Side-chain replacements in a nanobody against Doc toxin

The target is the Death on curing protein, Doc toxin, from Sphingomonadaceae: MRIVQWTDPAKADLARIDEDLAAADTDYADRVGAAAIASGRFLADWLGAGPPIDADPTVHKWPVKATPYLLLYRVIDDTPHILRVRHAHEDWASDF

The starting nanobody, numbered sequentially along the chain, is: DVQLVESGGGSVQAGGSLRLSCAASGKTFGIEMMGWFRQAPGKEREGVAAGIVANGNRYYADSVKGRFTVSLDNAENTVYLQMNSLKPEDTALYYCAALFPDLPVKDPDTVFDYWGQGTQVTVSS

A model of the two together, with the target as the first chain:
Amino acid sequence: MRIVQWTDPAKADLARIDEDLAAADTDYADRVGAAAIASGRFLADWLGAGPPIDADPTVHKWPVKATPYLLLYRVIDDTPHILRVRHAHEDWASDF
Amino acid sequence: DVQLVESGGGSVQAGGSLRLSCAASGKTFGIEMMGWFRQAPGKEREGVAAGIVANGNRYYADSVKGRFTVSLDNAENTVYLQMNSLKPEDTALYYCAALFPDLPVKDPDTVFDYWGQGTQVTVSS
């Protein structure tokens, strides 16, 4: 099985998203979490799928399927390292 | 429901070529991506090649770059895999898969929504 590395900031992002969404709809919160994990595994098969971001060409973005969230990741030793999980409409680029 | 049917597998000597086809039928409108995966005996399933329907972007595993070409025929809802310069390590069961952007993920192991039953490719030395 190909490995995906979730950084501490990315894990914190997932926890915050889950807490916020679960307050209104626990089924949706669960689906978002599952989609994020599955999208990370997808990137392990297709490391270069996400386009690089303008702020840092070593960082790539990829949508979390059927959600408004993005994975921001870097490829290190043929492994995707998920750096952040951010809403596509946030000012996520300023963090890079 | 969507059904994916692979064809074109077979046996070939090293250095040879094969062309795989995967026809999608049923409720096929809205497919975002179609791709090919393979699984050799005793190994995990791995991605081989994929294409995005809308923009024609294509992705390849490093092990097949320069040898394999994925192409899409939107009019026939068919994805092809042209496999050239085949090696014994390409021997595997090849699966077609399709991704719809708006369907929720049901299995955390994959984002692909539909899978074919596979077509065998055997490359002898």

All structures and binding changes here are computed predictions, not laboratory measurements.

The first candidate carries F100L, V105I and D109E in CDR3, and its predicted binding is weaker than that of the parent, the best design so far. L100 keeps the backbone hydrogen bond to target K65. I105 still rests on target A35 and K65 but leaves A38, and the longer E109 loses the salt bridge to target R41. The nanobody also shifts, so the cost cannot be assigned to one replacement.

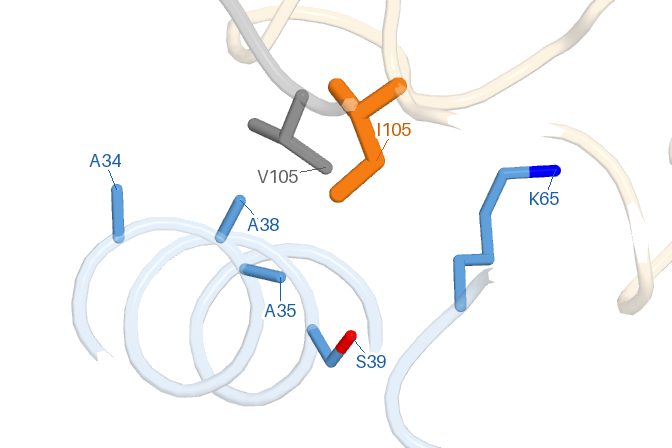
V105I near target A35, A38 and K65, with the old side chain gray, the new one orange and target residues blue. These views use one predicted model apiece and draw its polar contacts as dashes; the text goes by what most predictions agree on, which may be fewer bonds.

Here P101T and D107L, both in CDR3, sharply lower predicted binding, leaving no reliable pose. In the parent, P101 shares a backbone hydrogen bond with target A66, while D107 only grazes target A38. Proline restricts the backbone, so threonine may loosen the loop.

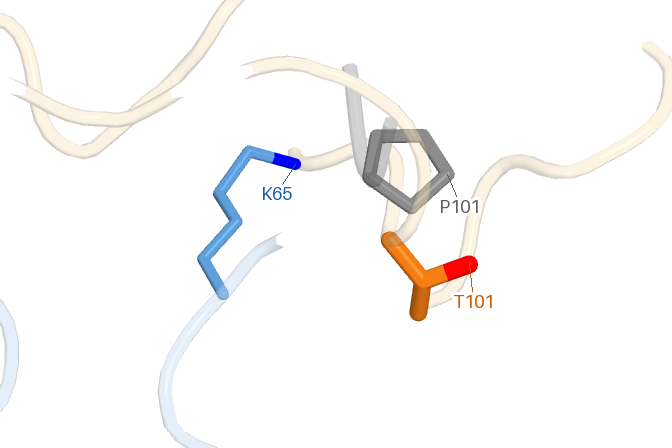
P101T beside target K65.

Benchmarked against the parent, the variant with Y59E in CDR2 and D102Y and D113A in CDR3 ranks far lower for predicted binding. Its placement is uncertain. Y59E puts a charge where a ring lay against target W46 and A49, and D113A removes the salt bridge to target K65. Either could matter more than the loss of D102, which only brushes target A66.

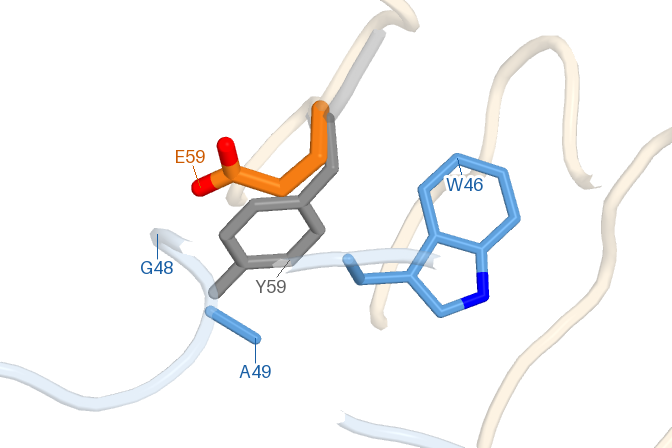
Y59E, overlaid on the parent's pose, near target W46, G48 and A49.

With L99D and D107N in CDR3, binding is predicted to be far weaker, and no dependable complex emerges. The parent's L99 packs against target K65. Aspartate might seem a good partner for lysine, but much of a lysine side chain is hydrocarbon, which leucine is better suited to cover.

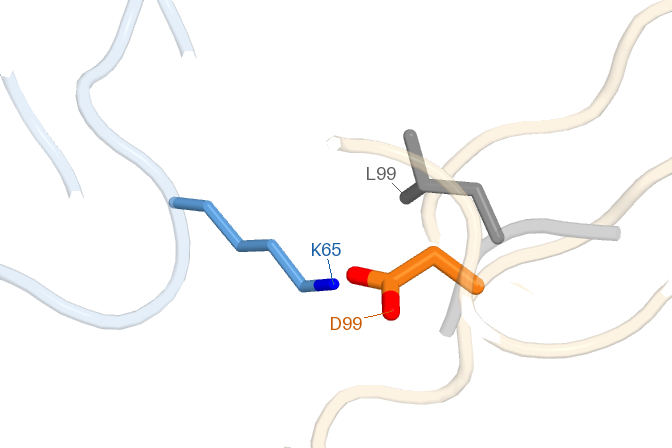
L99D beside target K65.

Together, Y59F and P101S greatly reduce predicted binding. Phenylalanine keeps the ring that meets target W46 and A49 but lacks the hydroxyl, while serine frees the backbone next to target A66. With no trustworthy pose, the two effects cannot be separated.

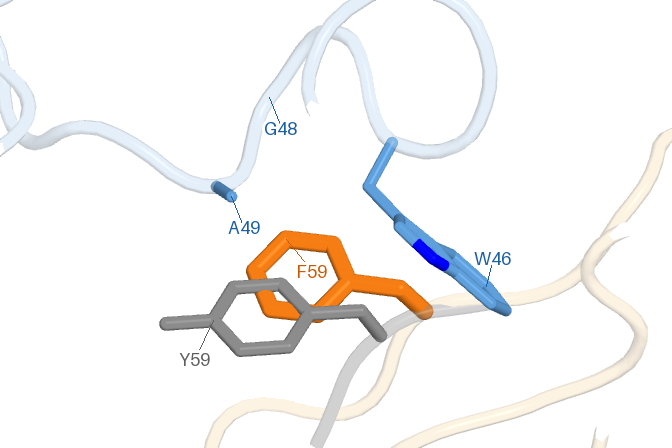
Y59F near target W46, G48 and A49.

The candidate with V105Q and P108D in CDR3 ranks far below the parent in predicted binding and finds no settled position. V105 had packed against target A35, A38 and K65, and P108 had lightly touched target A34, I37, A38 and R41. This helical face is largely nonpolar and probably offers polar groups little in return for shedding water.

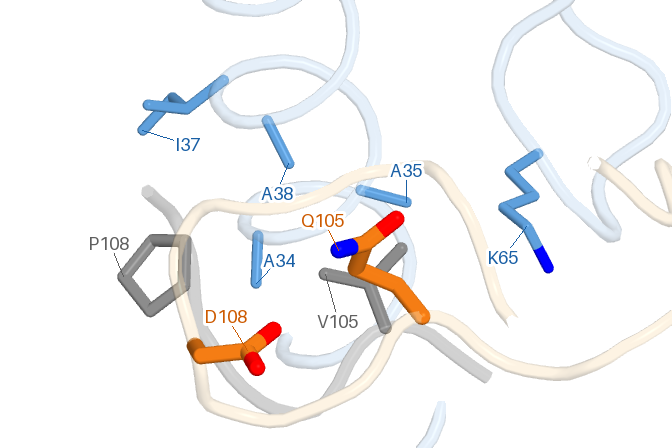
V105Q and P108D near target A34, A35, I37, A38 and K65.

For M33R in CDR1 with P104Y and V105D in CDR3, the predicted binding is much weaker, with the docking unresolved. Charges replace two nonpolar contacts, M33 on target F42 and V105 on the target's alanines, a plausible source of the loss. Tyrosine also adds bulk where P104 skimmed target R31, K65 and A66.

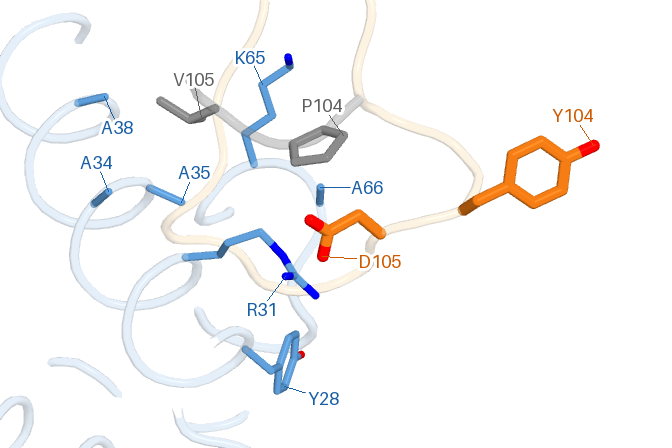
V105D and P104Y, overlaid on the parent's pose, near target R31, A35, A38 and K65.

Here D109E and D113S cut predicted binding steeply, and the pose becomes unreliable. Both aspartates formed salt bridges, D109 to target R41 and D113 to target K65. The first candidate retained a pose with D109E, which hints that losing the charge at 113 is the more damaging change.

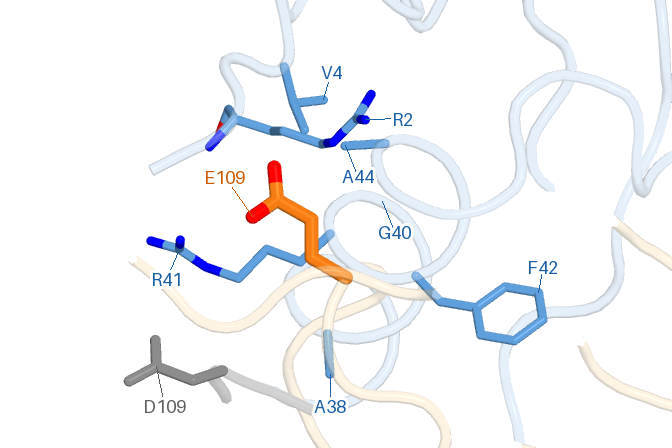
D109E, overlaid on the parent's pose, near target A38, R41 and F42.

Set against the parent, the V105M and D113K variant ranks far lower for predicted binding, with no credible docking. Methionine lengthens the side chain facing target A35 and A38. Lysine at 113 puts a positive charge where target K65 had a negative partner, probably turning attraction into repulsion.

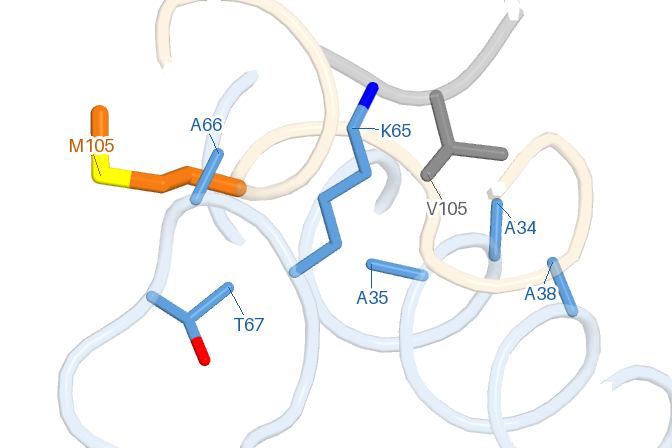
V105M, overlaid on the parent's pose, near target A35, A38 and K65.

The candidate with P108V, D109Y and V111L in CDR3 is predicted to bind more weakly than the parent. L111 keeps valine's contacts with target A38, F42 and K65 and adds S39. However, Y109 merely grazes target R41 in place of the salt bridge, V108 no longer reaches target A34 or I37, and binder L99 leaves target K65. The added packing, here and in CDR1 and CDR2, apparently fails to compensate.

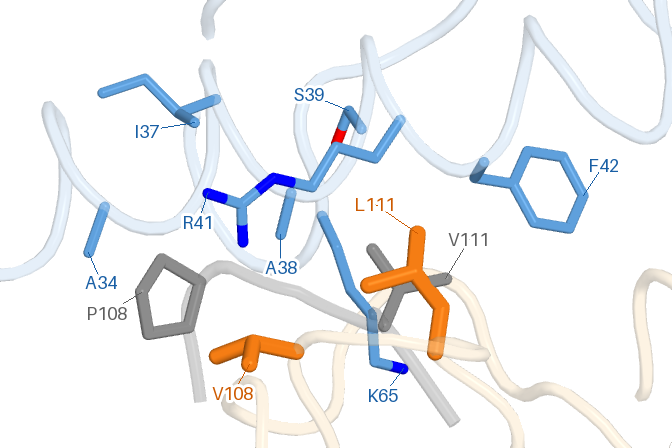
V111L and P108V near target A38, S39, R41, F42 and K65.

Here D107E and P108F raise predicted binding greatly, and this candidate becomes the parent. E107, like the aspartate before it, only brushes target A38. F108 now packs against target A34 and I37 and makes a backbone hydrogen bond with A38. The binder's framework G47 gains a backbone hydrogen bond to target D45, while P101 loses its bond to target A66. Closer seating on the helix may explain the gain, though neither replacement is tested alone.

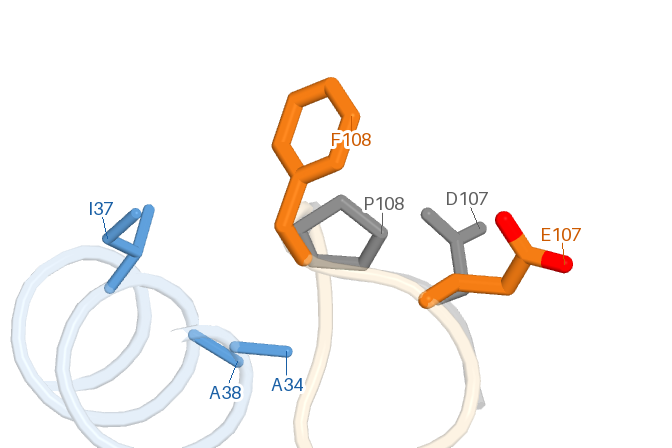
P108F and D107E near target A34, I37 and A38.

Compared with this parent, the Y59F and F100I variant ranks far lower for predicted binding and cannot be placed with confidence. Position 59 again loses its hydroxyl beside target W46 and A49. F100 bonds to target K65 through its backbone, which isoleucine could also do, so any harm there may come from altered loop shape.

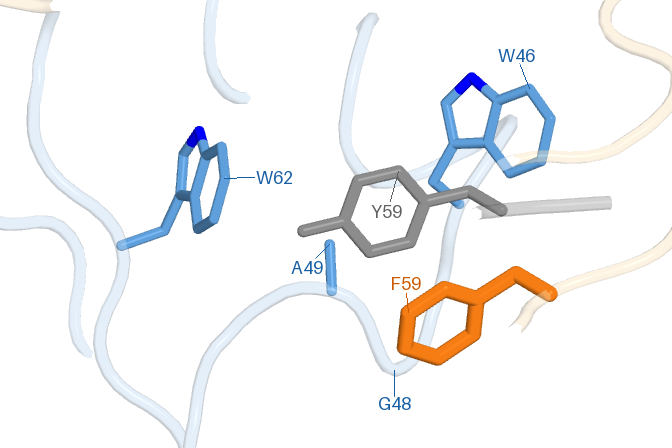
Y59F near target W46, G48, A49 and W62.

With Y59M and V105I, predicted binding is far weaker than the parent's. M59 still meets target W46 and A49 and adds G48, while I105 again gives up target A38. Binder F108 loses target I37, and the bond from binder G47 to target D45 disappears. New contacts form in CDR1 and CDR2, but the fit along the helix seems to suffer.

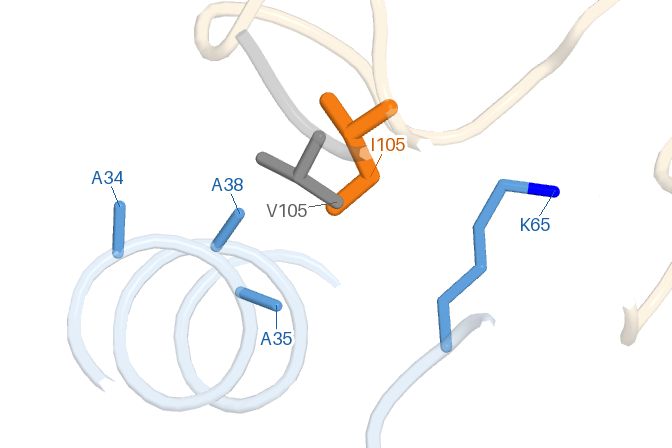
V105I near target A34, A35, A38 and K65.

The CDR3 pair P101F and F112Y lowers predicted binding markedly, leaving the arrangement in doubt. P101 now has only slight contact with target K65 and A66 but may still shape the loop. F112 packs against target F42 and W46, where an added hydroxyl could be hard to accommodate.

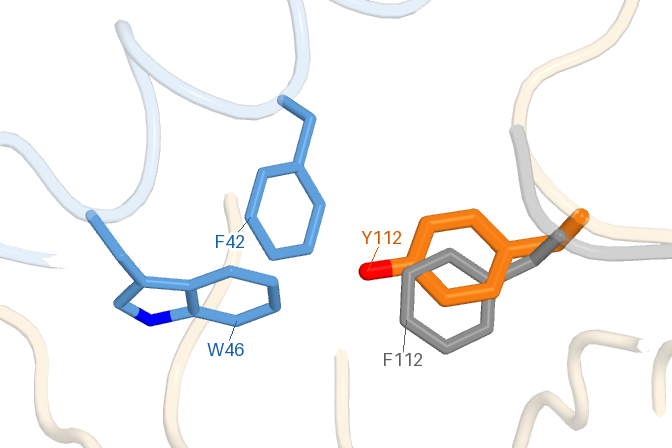
F112Y, overlaid on the parent's pose, near target F42 and W46.

Measured by predicted binding, the variant with I52R in CDR2 and F108P in CDR3 ranks above the parent and takes its place. R52 lightly touches target W62, where isoleucine had no lasting contact, and binder P104 now packs against target R31. The restored P108 keeps the contacts with target A34 and I37 and the backbone bond to A38, so these do not require an aromatic ring. E107 is carried forward and may help seat the loop, although its own contacts do not show how.

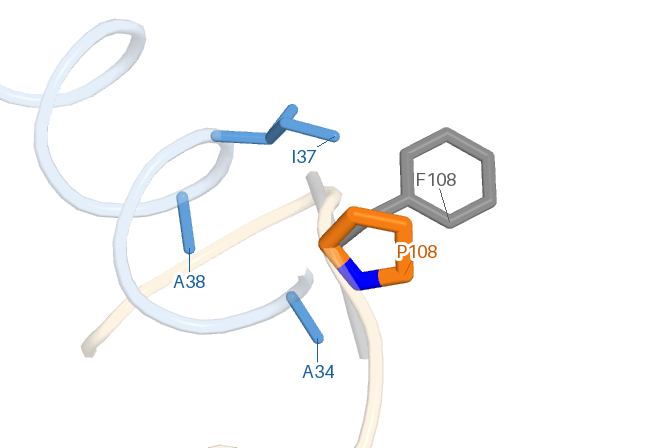
F108P near target A34, I37 and A38.

For L99Q with F112W, binding is predicted to be much weaker, and no convincing pose is found. Glutamine brings a polar amide to the site where leucine covered target K65. Tryptophan remains aromatic but may be too large for the space against target F42 and W46.

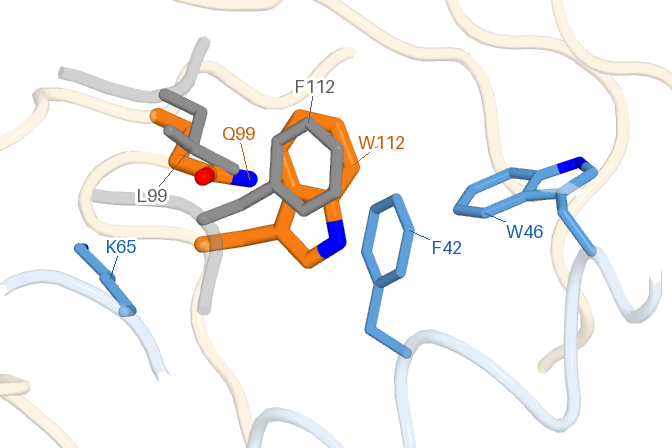
F112W and L99Q near target F42, W46 and K65.

Here F100W, P108V and F112V bring a large fall in predicted binding, with no well-defined complex. Tryptophan enlarges a residue whose backbone bonds to target K65, and V108 removes the proline seated on target A34 and I37. V112 probably cannot cover target F42 and W46 as phenylalanine does.

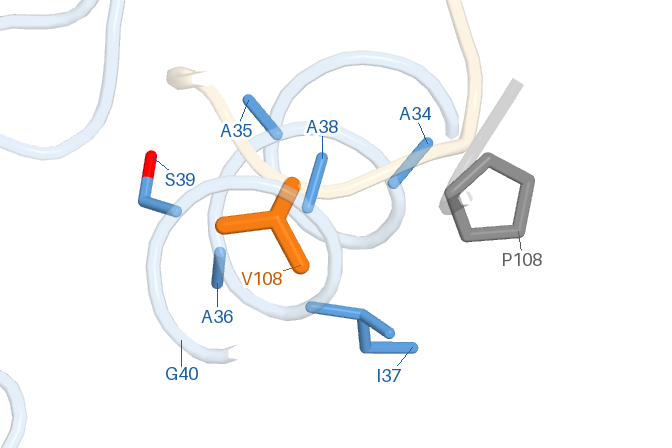
P108V, overlaid on the parent's pose, near target A34, I37 and A38.

Benchmarked against the parent, the R52F and L99D variant ranks far lower for predicted binding, and its docking is uncertain. R52 had only slight contact with target W62. Aspartate again displaces the leucine on target K65, and its recurrence with a different companion suggests that position 99 needs a nonpolar side chain.

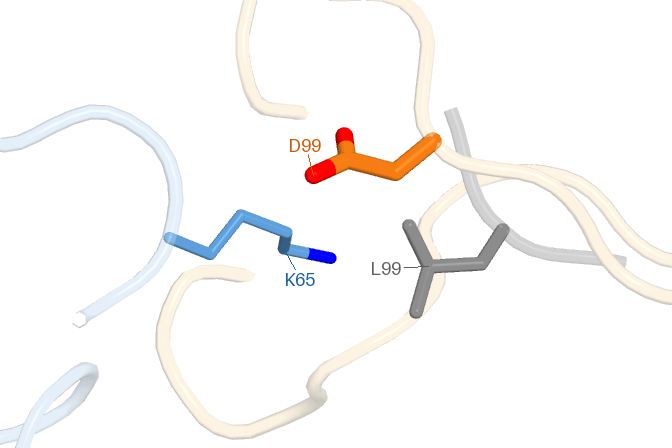
L99D beside target K65.

The candidate with R52Q, G56S and N57D, all in CDR2, is predicted to bind more strongly than the parent and is carried forward. Q52 brushes target W62 as arginine did, and neither 56 nor 57 makes steady target contact before or after. Nearby, binder Y59 gains packing against target F42. The replaced residues' own contacts do not explain the improvement.

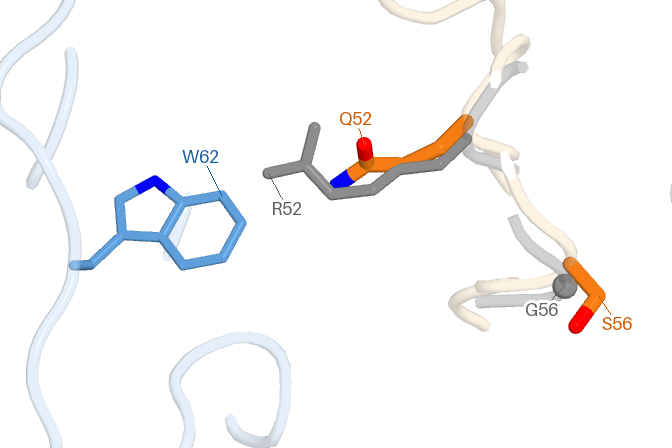
R52Q and G56S near target W62.

This candidate is the best overall, with a confidently modelled interface and far stronger predicted binding than the start. It carries I52Q, G56S, N57D and D107E: DVQLVESGGGSVQAGGSLRLSCAASGKTFGIEMMGWFRQAPGKEREGVAAGQVANSDRYYADSVKGRFTVSLDNAENTVYLQMNSLKPEDTALYYCAALFPDLPVKEPDTVFDYWGQGTQVTVSS

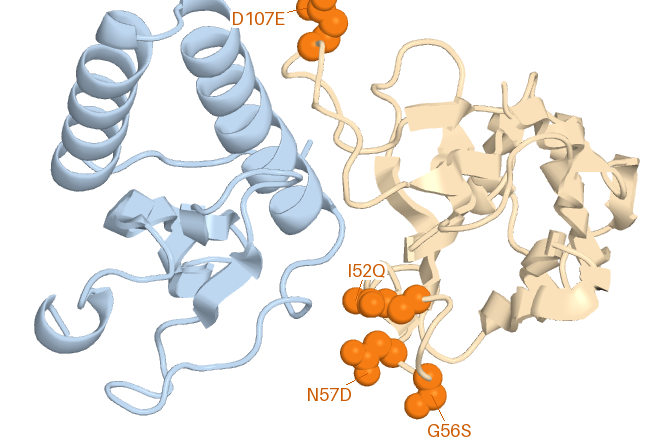
The whole final complex, with the target pale blue, the binder pale orange and side chains that differ from the start as orange spheres.

The predictions favor a binder that covers three features of this target, although the grouped replacements make each preference an inference. The aromatic patch at target F42 and W46 takes nonpolar and aromatic partners: binder M33, F37, A50, Y59 and F112. Target K65 takes a negative charge from binder D113, nonpolar packing from L99, V105 and V111, and backbone hydrogen bonds from F100, L103 and V111. The helical face at target A34, A35, I37 and A38 suits compact nonpolar residues at binder 105, 108 and 111, with phenylalanine also accommodated at 108. The starting salt bridge from binder D109 to target R41 is not among the final contacts.

The predictions disfavor polar replacements at binder 99 and 105, a larger residue at 105, loss of the charge at 113, and changes to Y59, F100, P101 or F112, even conservative ones. They favor keeping this core and varying its margins, where the retained replacements are all polar or acidic residues, at 52, 56, 57 and 107, that make little direct contact with the target.